# Mutating a nanobody against a Bartonella bovis autotransporter

The starting design is a nanobody (VHH) that rests all three of its binding loops, CDR1 to CDR3, on the strands and adjoining loops of an autotransporter from Bartonella bovis. All structures, and all judgments of whether binding rises, falls or holds, are computed rather than measured.

Target sequence, possibly a single domain of the protein: MIMESSKTLTMNMVTISGVEKGVEVKKGGTLTIKDGTITFKDGKDNYGVKVGSGVTDASLTNVTIEGTGSGKGVIKEGTGEMMMTKVDVLNVEKGVYATGGI

Starting nanobody: QVQLVESGGGLVQAGGSLRLSCAASGSISSFYAMGWYRQAPGKQREVVATSYSADFTFYADSVKGRFTISRDNDKNTVDLQMNNLKPEDTADYYCRAGRRDRERGLLEYWGQGTQVTVSS

The predicted pose of the binder on its target:
Amino acid sequence: MIMESSKTLTMNMVTISGVEKGVEVKKGGTLTIKDGTITFKDGKDNYGVKVGSGVTDASLTNVTIEGTGSGKGVIKEGTGEMMMTKVDVLNVEKGVYATGGI
Amino acid sequence: QVQLVESGGGLVQAGGSLRLSCAASGSISSFYAMGWYRQAPGKQREVVATSYSADFTFYADSVKGRFTISRDNDKNTVDLQMNNLKPEDTADYYCRAGRRDRERGLLEYWGQGTQVTVSS
């Protein structure tokens, strides 16, 4: 799922399975994911959640992100804020990958 | 409380077959994943196969084409059909089930294991 809007994306009780790329917000105001399960396919460029550089706030609460041996659990770009509470990242090459300020 | 009970392990000659079964007992729950892991003596535990959804199943490369996982969500069971067994498949096999609880987060359940020995 890819979002390219300045609005808020809120996902509650989310189940995403069998994808190469889970949730991506390229730009926009905020991302909130609560009570979610994201499982994604093997691949070094694959990921569970990606927060683009234009996102000001991201909040992941009670989220399980499970890969299949490669890829990244959470990718954070830019200088926006990210909060992670009860986030479990399993079977990935890198759990959290940040390329900017956190 | 959820308990996982494995069965079907044993001694088999190379080229043979075994079917492992795992049933979840206790409170009825929806699991996001049910699958099989294995651990050989002196090795790290590794994933063998996991069923995440009807259309998403993962197999380790070493077992593709030989092992088949099947899952019954109504019975909360997961089976592993192991064909063309090789000595390197010798290990303790563990059932794993995962679910998400709104307050406790990820809850993982593991069986006690069933031994598979493949003789050459």

Numbering is sequential along each chain and follows no antibody scheme. Binder Y32 and Y52 hydrogen-bond to target E66, which also forms a salt bridge with binder R96. Nearby, binder F56 and F58 lie against target T68. In CDR3, residues 100 to 103 run past target D35, G36, N62 and K86, and binder L106 leans on target D88.

## 1. Y32H and R102F

Against the starting design, the Y32H/R102F variant loses heavily on predicted affinity. Binder Y32, in CDR1, normally lies on target T37 and T39 while bonding to E66, and binder R102, in CDR3, forms a salt bridge with target D35. Histidine has less reach than tyrosine, and phenylalanine has no charge. The variant cannot be placed reliably on the target, and either mutation could be responsible.

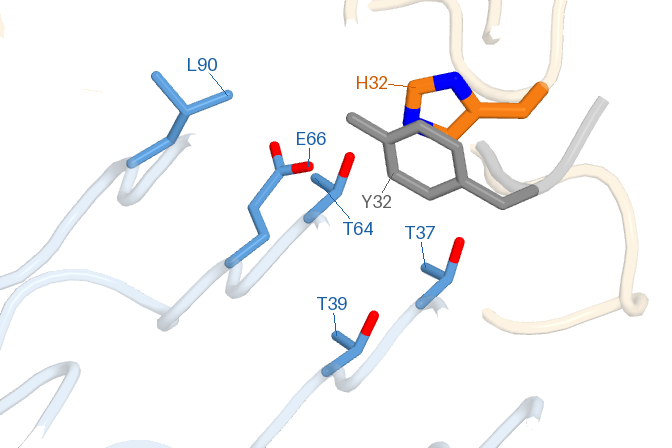
Y32H is shown near target T37, T39 and E66, with the old side chain in gray, the new one in orange and target residues in blue. The close-ups each come from a single predicted structure, whose polar contacts are dashed; the text goes by what most predictions agree on, which may be fewer bonds.

## 2. D101G

The D101G form is predicted to perform far worse against the target than the starting design. This CDR3 residue hydrogen-bonds to target N62 through its backbone, which glycine could also do, so the contacts do not explain the result. The variant has no dependable binding mode, perhaps because glycine loosens the loop.

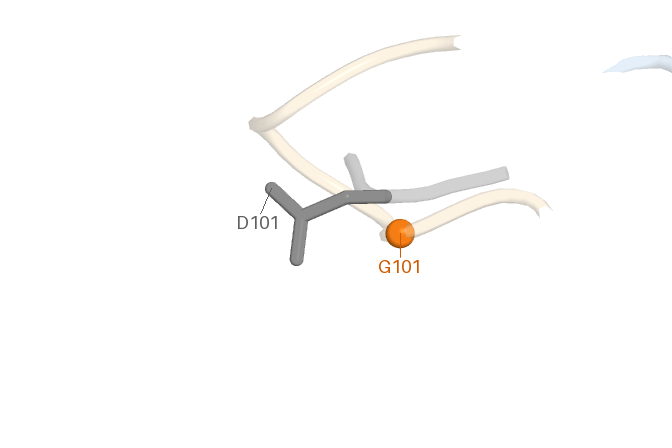
D101G is shown with no target residue close enough to be drawn.

## 3. G105S and L106V

After G105S and L106V in CDR3, the computed affinity is much lower than at the start. Binder G105 originally grazes target N62, while binder L106 rests on target D88. Serine might crowd the loop or valine might fall short of the target, but the variant's placement is uncertain and the effects cannot be separated.

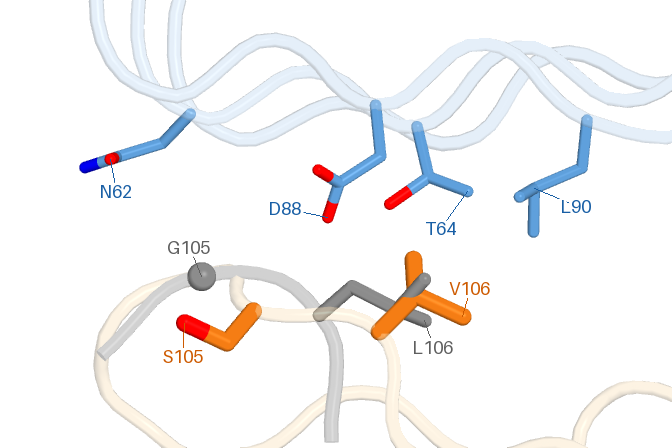
G105S and L106V are shown beside target N62, T64, D88 and L90.

## 4. A54G and R102L

In the A54G/R102L variant, predicted recognition of the target is improved over the starting design. At binder position 102, leucine gives up the salt bridge to target D35 but still packs against that residue, keeps the backbone hydrogen bond to target N62 and adds contact with target M13. Methionine is a natural hydrophobic partner for leucine.

Binder position 54, in CDR2, has no lasting target contact before or after, although its neighbour S53 gains a backbone hydrogen bond to target S17. Glycine may let that loop adjust. The gain cannot be assigned to either mutation alone, and both are carried forward in the best design so far.

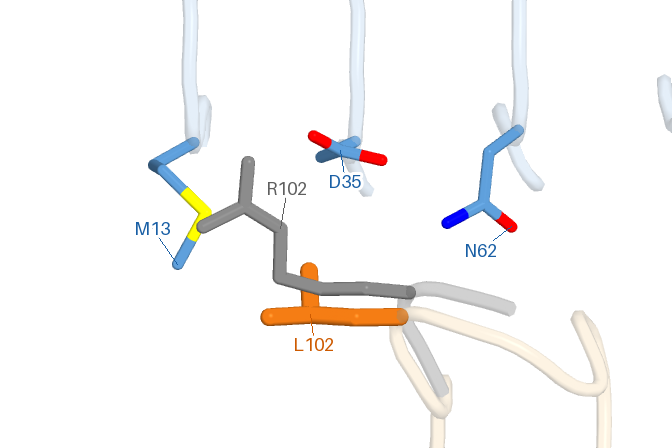
R102L is shown beside target M13, D35 and N62.

## 5. R100Y and L102P

Set against the best design so far, the R100Y/L102P variant is expected to be a much weaker binder. Before these CDR3 mutations, binder R100 lies along target G36, T37 and N62 to T64, hydrogen-bonding to N62 and T64 and pairing with the charge of D88. Tyrosine cannot supply that salt bridge. Proline restricts the backbone and removes its amide hydrogen just where binder L102 bonds to target N62. Either could explain why no credible complex emerges.

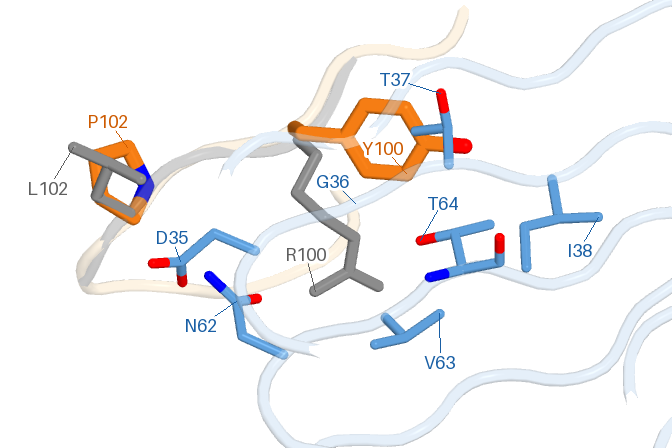
R100Y and L102P are laid onto the earlier design's pose near target D35, G36, N62 and T64.

## 6. F56P

The F56P variant loses to the best design so far by a wide margin in predicted affinity. The ring of binder F56, in CDR2, covers a patch formed by target G18, T39, F40, K41 and T68. Proline is probably too small to replace that packing, and the variant finds no well-defined position on the target.

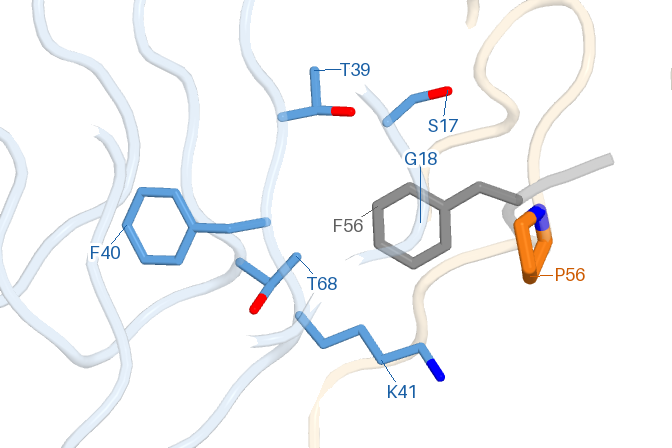
F56P is shown against target G18, T39, F40, K41 and T68.

## 7. Y52N and G105Y

The Y52N/G105Y form is modelled as performing far worse than the best design so far. Binder Y52, in CDR2, packs against target T39 and E66 and hydrogen-bonds to the latter, a reach that asparagine may lack. In CDR3, tyrosine adds a large ring where binder G105 only brushes target N62. With no trustworthy structure for the complex, lost contact and added bulk both remain possible causes.

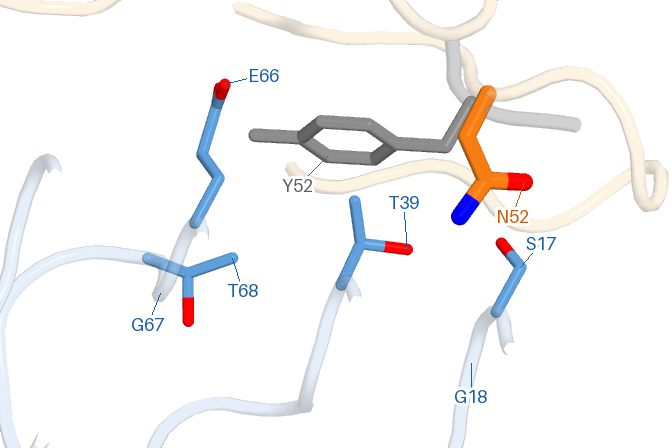
Y52N is superimposed on the earlier design's pose near target T39, E66 and T68.

## 8. R100Y

After R100Y alone, the predicted affinity is far below that of the best design so far. The variant again lacks a convincing fit, so this mutation is damaging even without L102P. A rigid aromatic ring probably cannot follow arginine's path along the target or reproduce its hydrogen bonds to target N62 and T64.

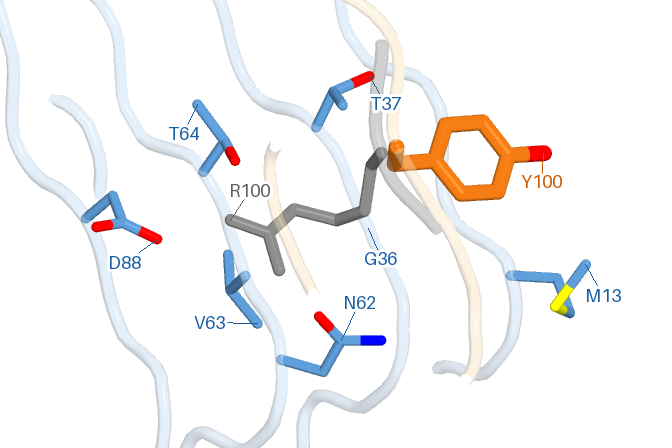
R100Y is laid onto the earlier design's pose among target G36, N62, T64 and D88.

## 9. Y32R and Y52H

In the Y32R/Y52H variant, computed recognition of the target is much poorer than in the best design so far. Both binder tyrosines normally rest on target T39 and hydrogen-bond to target E66. Arginine and histidine can in principle bond to glutamate, yet no reliable arrangement results. This suggests that ring shape and hydroxyl position matter, although neither mutation is tested alone.

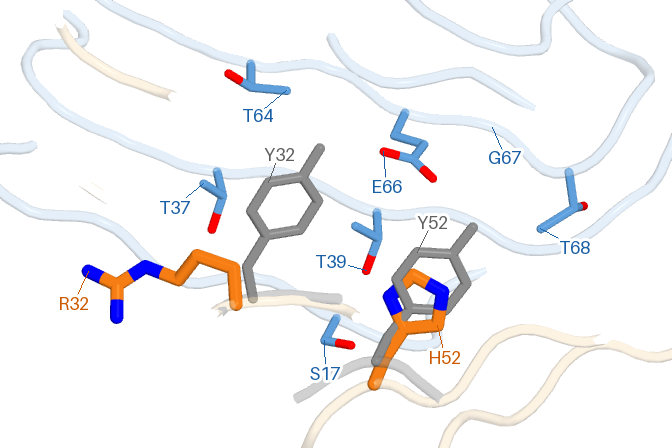
Y32R and Y52H are overlaid on the earlier design's pose near target T37, T39, T64 and E66.

## 10. F56T

The F56T variant is predicted to be a far weaker binder than the best design so far. Its position on the target is unresolved, as with F56P. Threonine lacks proline's backbone restriction, so the likelier shared cause is loss of the broad ring over target G18, T39 to K41 and T68.

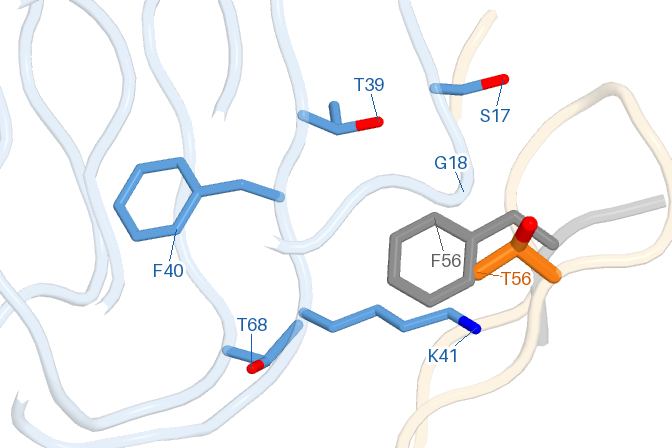
F56T is shown against target G18, T39, F40, K41 and T68.

## 11. R100N

Against the best design so far, the R100N variant wins by a large margin on predicted affinity. Asparagine gives up the salt bridge to target D88 and much of arginine's packing. It retains contact with target G36 and the hydrogen bonds to N62 and T64, including the one to the N62 backbone, and it adds a bond to the G36 backbone.

A compact amide can both donate and accept hydrogen bonds, and it has less flexibility to lose on binding. That seems to suit this polar site better than length or charge. R100N joins A54G and R102L in the best design so far.

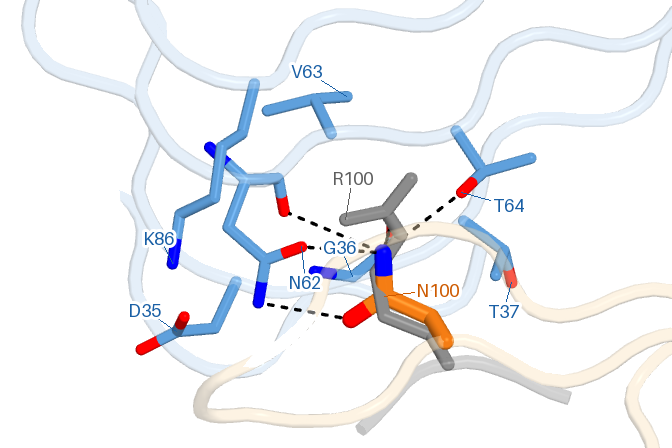
R100N is shown among target G36, T37, N62 and T64.

## 12. L102S

The L102S form is expected to perform worse against the target than the best design so far. Where leucine packs against target M13 and D35, serine only skims D35, N62 and K86. Binder N100 also loses its packing against target G36. Leucine therefore appears to provide useful nonpolar contact and may help seat the surrounding loop.

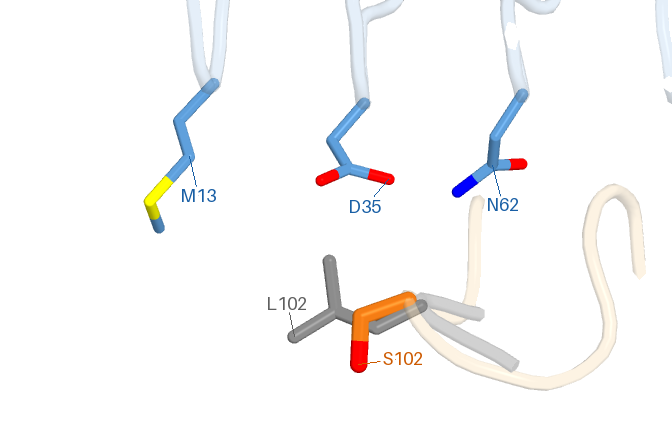
L102S is shown beside target M13, D35 and N62.

## 13. N100S

After N100S, the modelled affinity is much lower than that of the best design so far. No clear binding mode remains. Serine is polar but shorter than asparagine, and its hydroxyl probably cannot span target G36, N62 and T64 as the amide does.

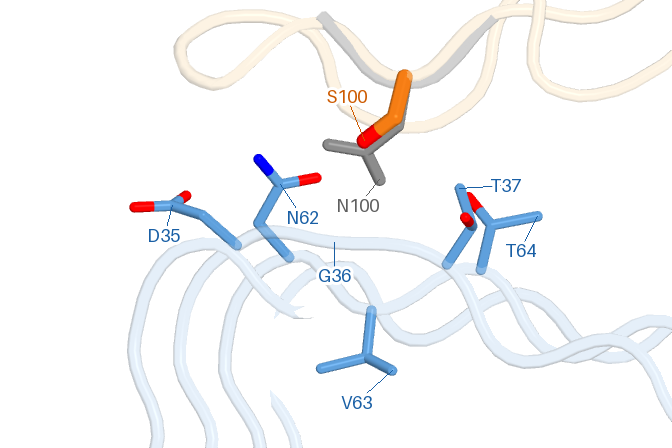
N100S is laid onto the earlier design's pose near target G36, N62 and T64.

## 14. G105L

In the G105L variant, predicted recognition is far poorer than in the best design so far. Binder G105 makes only glancing contact with target N62 and K86, yet replacing it leaves the complex ill-defined. The loop may need glycine's small size or its unusual backbone angles. Either reading also fits the paired designs that put serine or tyrosine here.

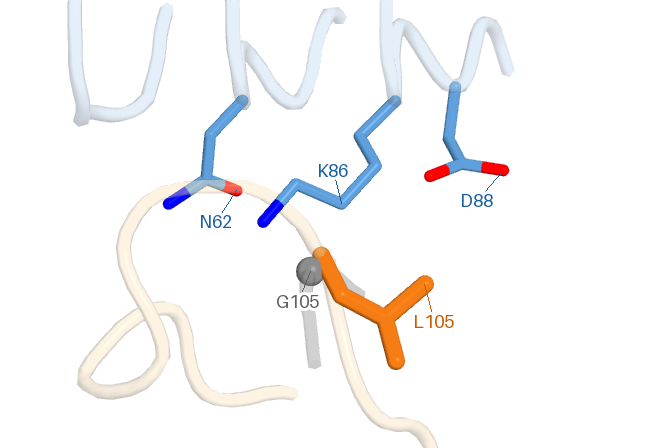
G105L is superimposed on the earlier design's pose beside target N62, K86 and D88.

## 15. N100R and E103R

Set against the best design so far, the N100R/E103R variant is computed to be a much weaker binder. Binder R100 regains its salt bridge to target D88 but loses asparagine's contacts with target G36, and binder Y32 stops packing against target E66. Binder position 103 keeps its backbone hydrogen bond to target K86. Undoing R100N could account for the decline. An arginine near that lysine might add repulsion, but its share is unknown.

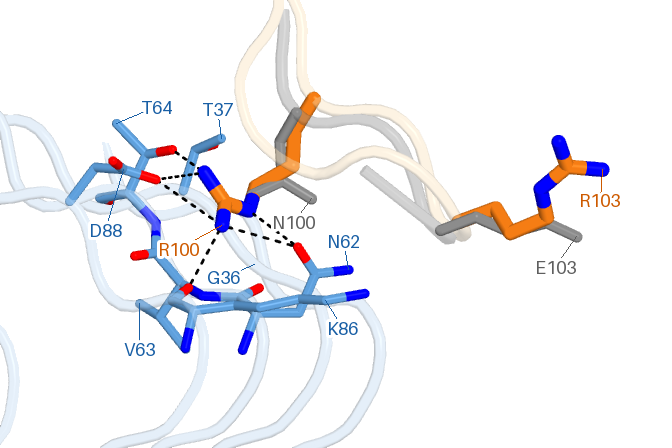
N100R and E103R are shown with target G36, N62, T64, K86 and D88.

## 16. T57I

The T57I variant roughly ties with the best design so far on predicted affinity. Although this CDR2 position lies between binder F56 and F58, neither threonine nor isoleucine holds a contact with the target, which probably explains the tolerance. The mutation is not carried forward.

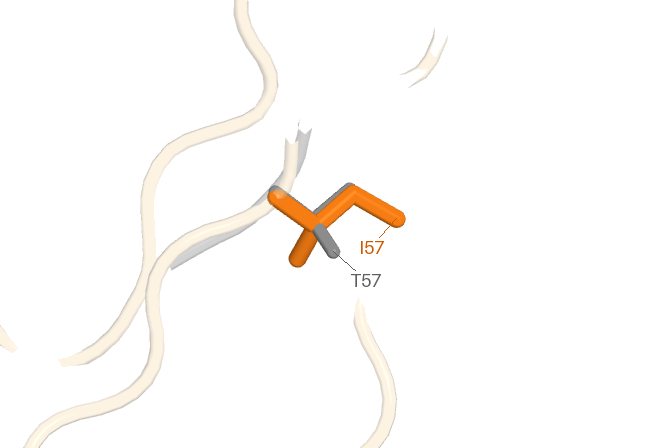
T57I is shown with no target residue near enough to appear.

## The final design and what the target favors

The best design overall is design 11, which carries A54G, R100N and R102L. It is predicted to bind far better than the start, and its interface is modelled with confidence.

Final nanobody: QVQLVESGGGLVQAGGSLRLSCAASGSISSFYAMGWYRQAPGKQREVVATSYSGDFTFYADSVKGRFTISRDNDKNTVDLQMNNLKPEDTADYYCRAGRNDLERGLLEYWGQGTQVTVSS

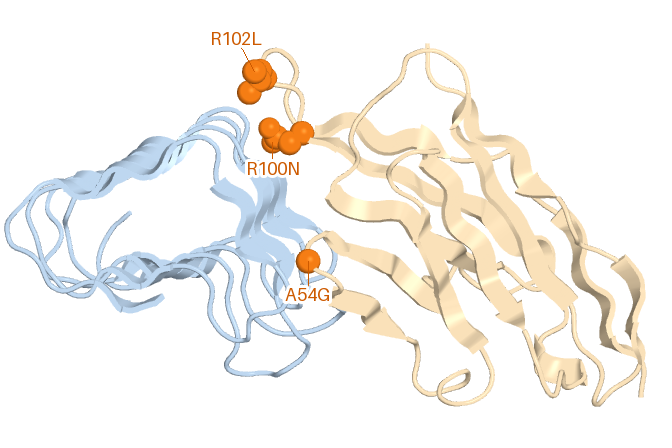
The whole final complex is shown with the target in pale blue, the binder in pale orange and the side chains that differ from the start as orange spheres.

In CDR1 and CDR2, the predictions favor an aromatic surface. Tyrosines at binder positions 32 and 52 pack around target T39 and bond to E66, although both were changed only in pairs of mutations. Phenylalanine at binder 56 covers the patch between target G18, K41 and T68. Binder F58 and R96 support this region but were never varied.

In CDR3, they favor asparagine at 100 to hydrogen-bond with target G36, N62 and T64, and a hydrophobic side chain such as leucine at 102 beside target M13. They also favor keeping binder D101 and G105, possibly for loop shape. The evidence for binder G54, and for binder L106 against target D88 and L90, comes only from paired mutations.

The changes to avoid are shrinking the ring at binder 56, placing tyrosine, serine or arginine at 100, making 102 small and polar, putting glycine at 101 and adding a side chain at 105. Well-placed hydrogen bonds and close packing appear to count for more in these predictions than salt bridges to target D35 or D88.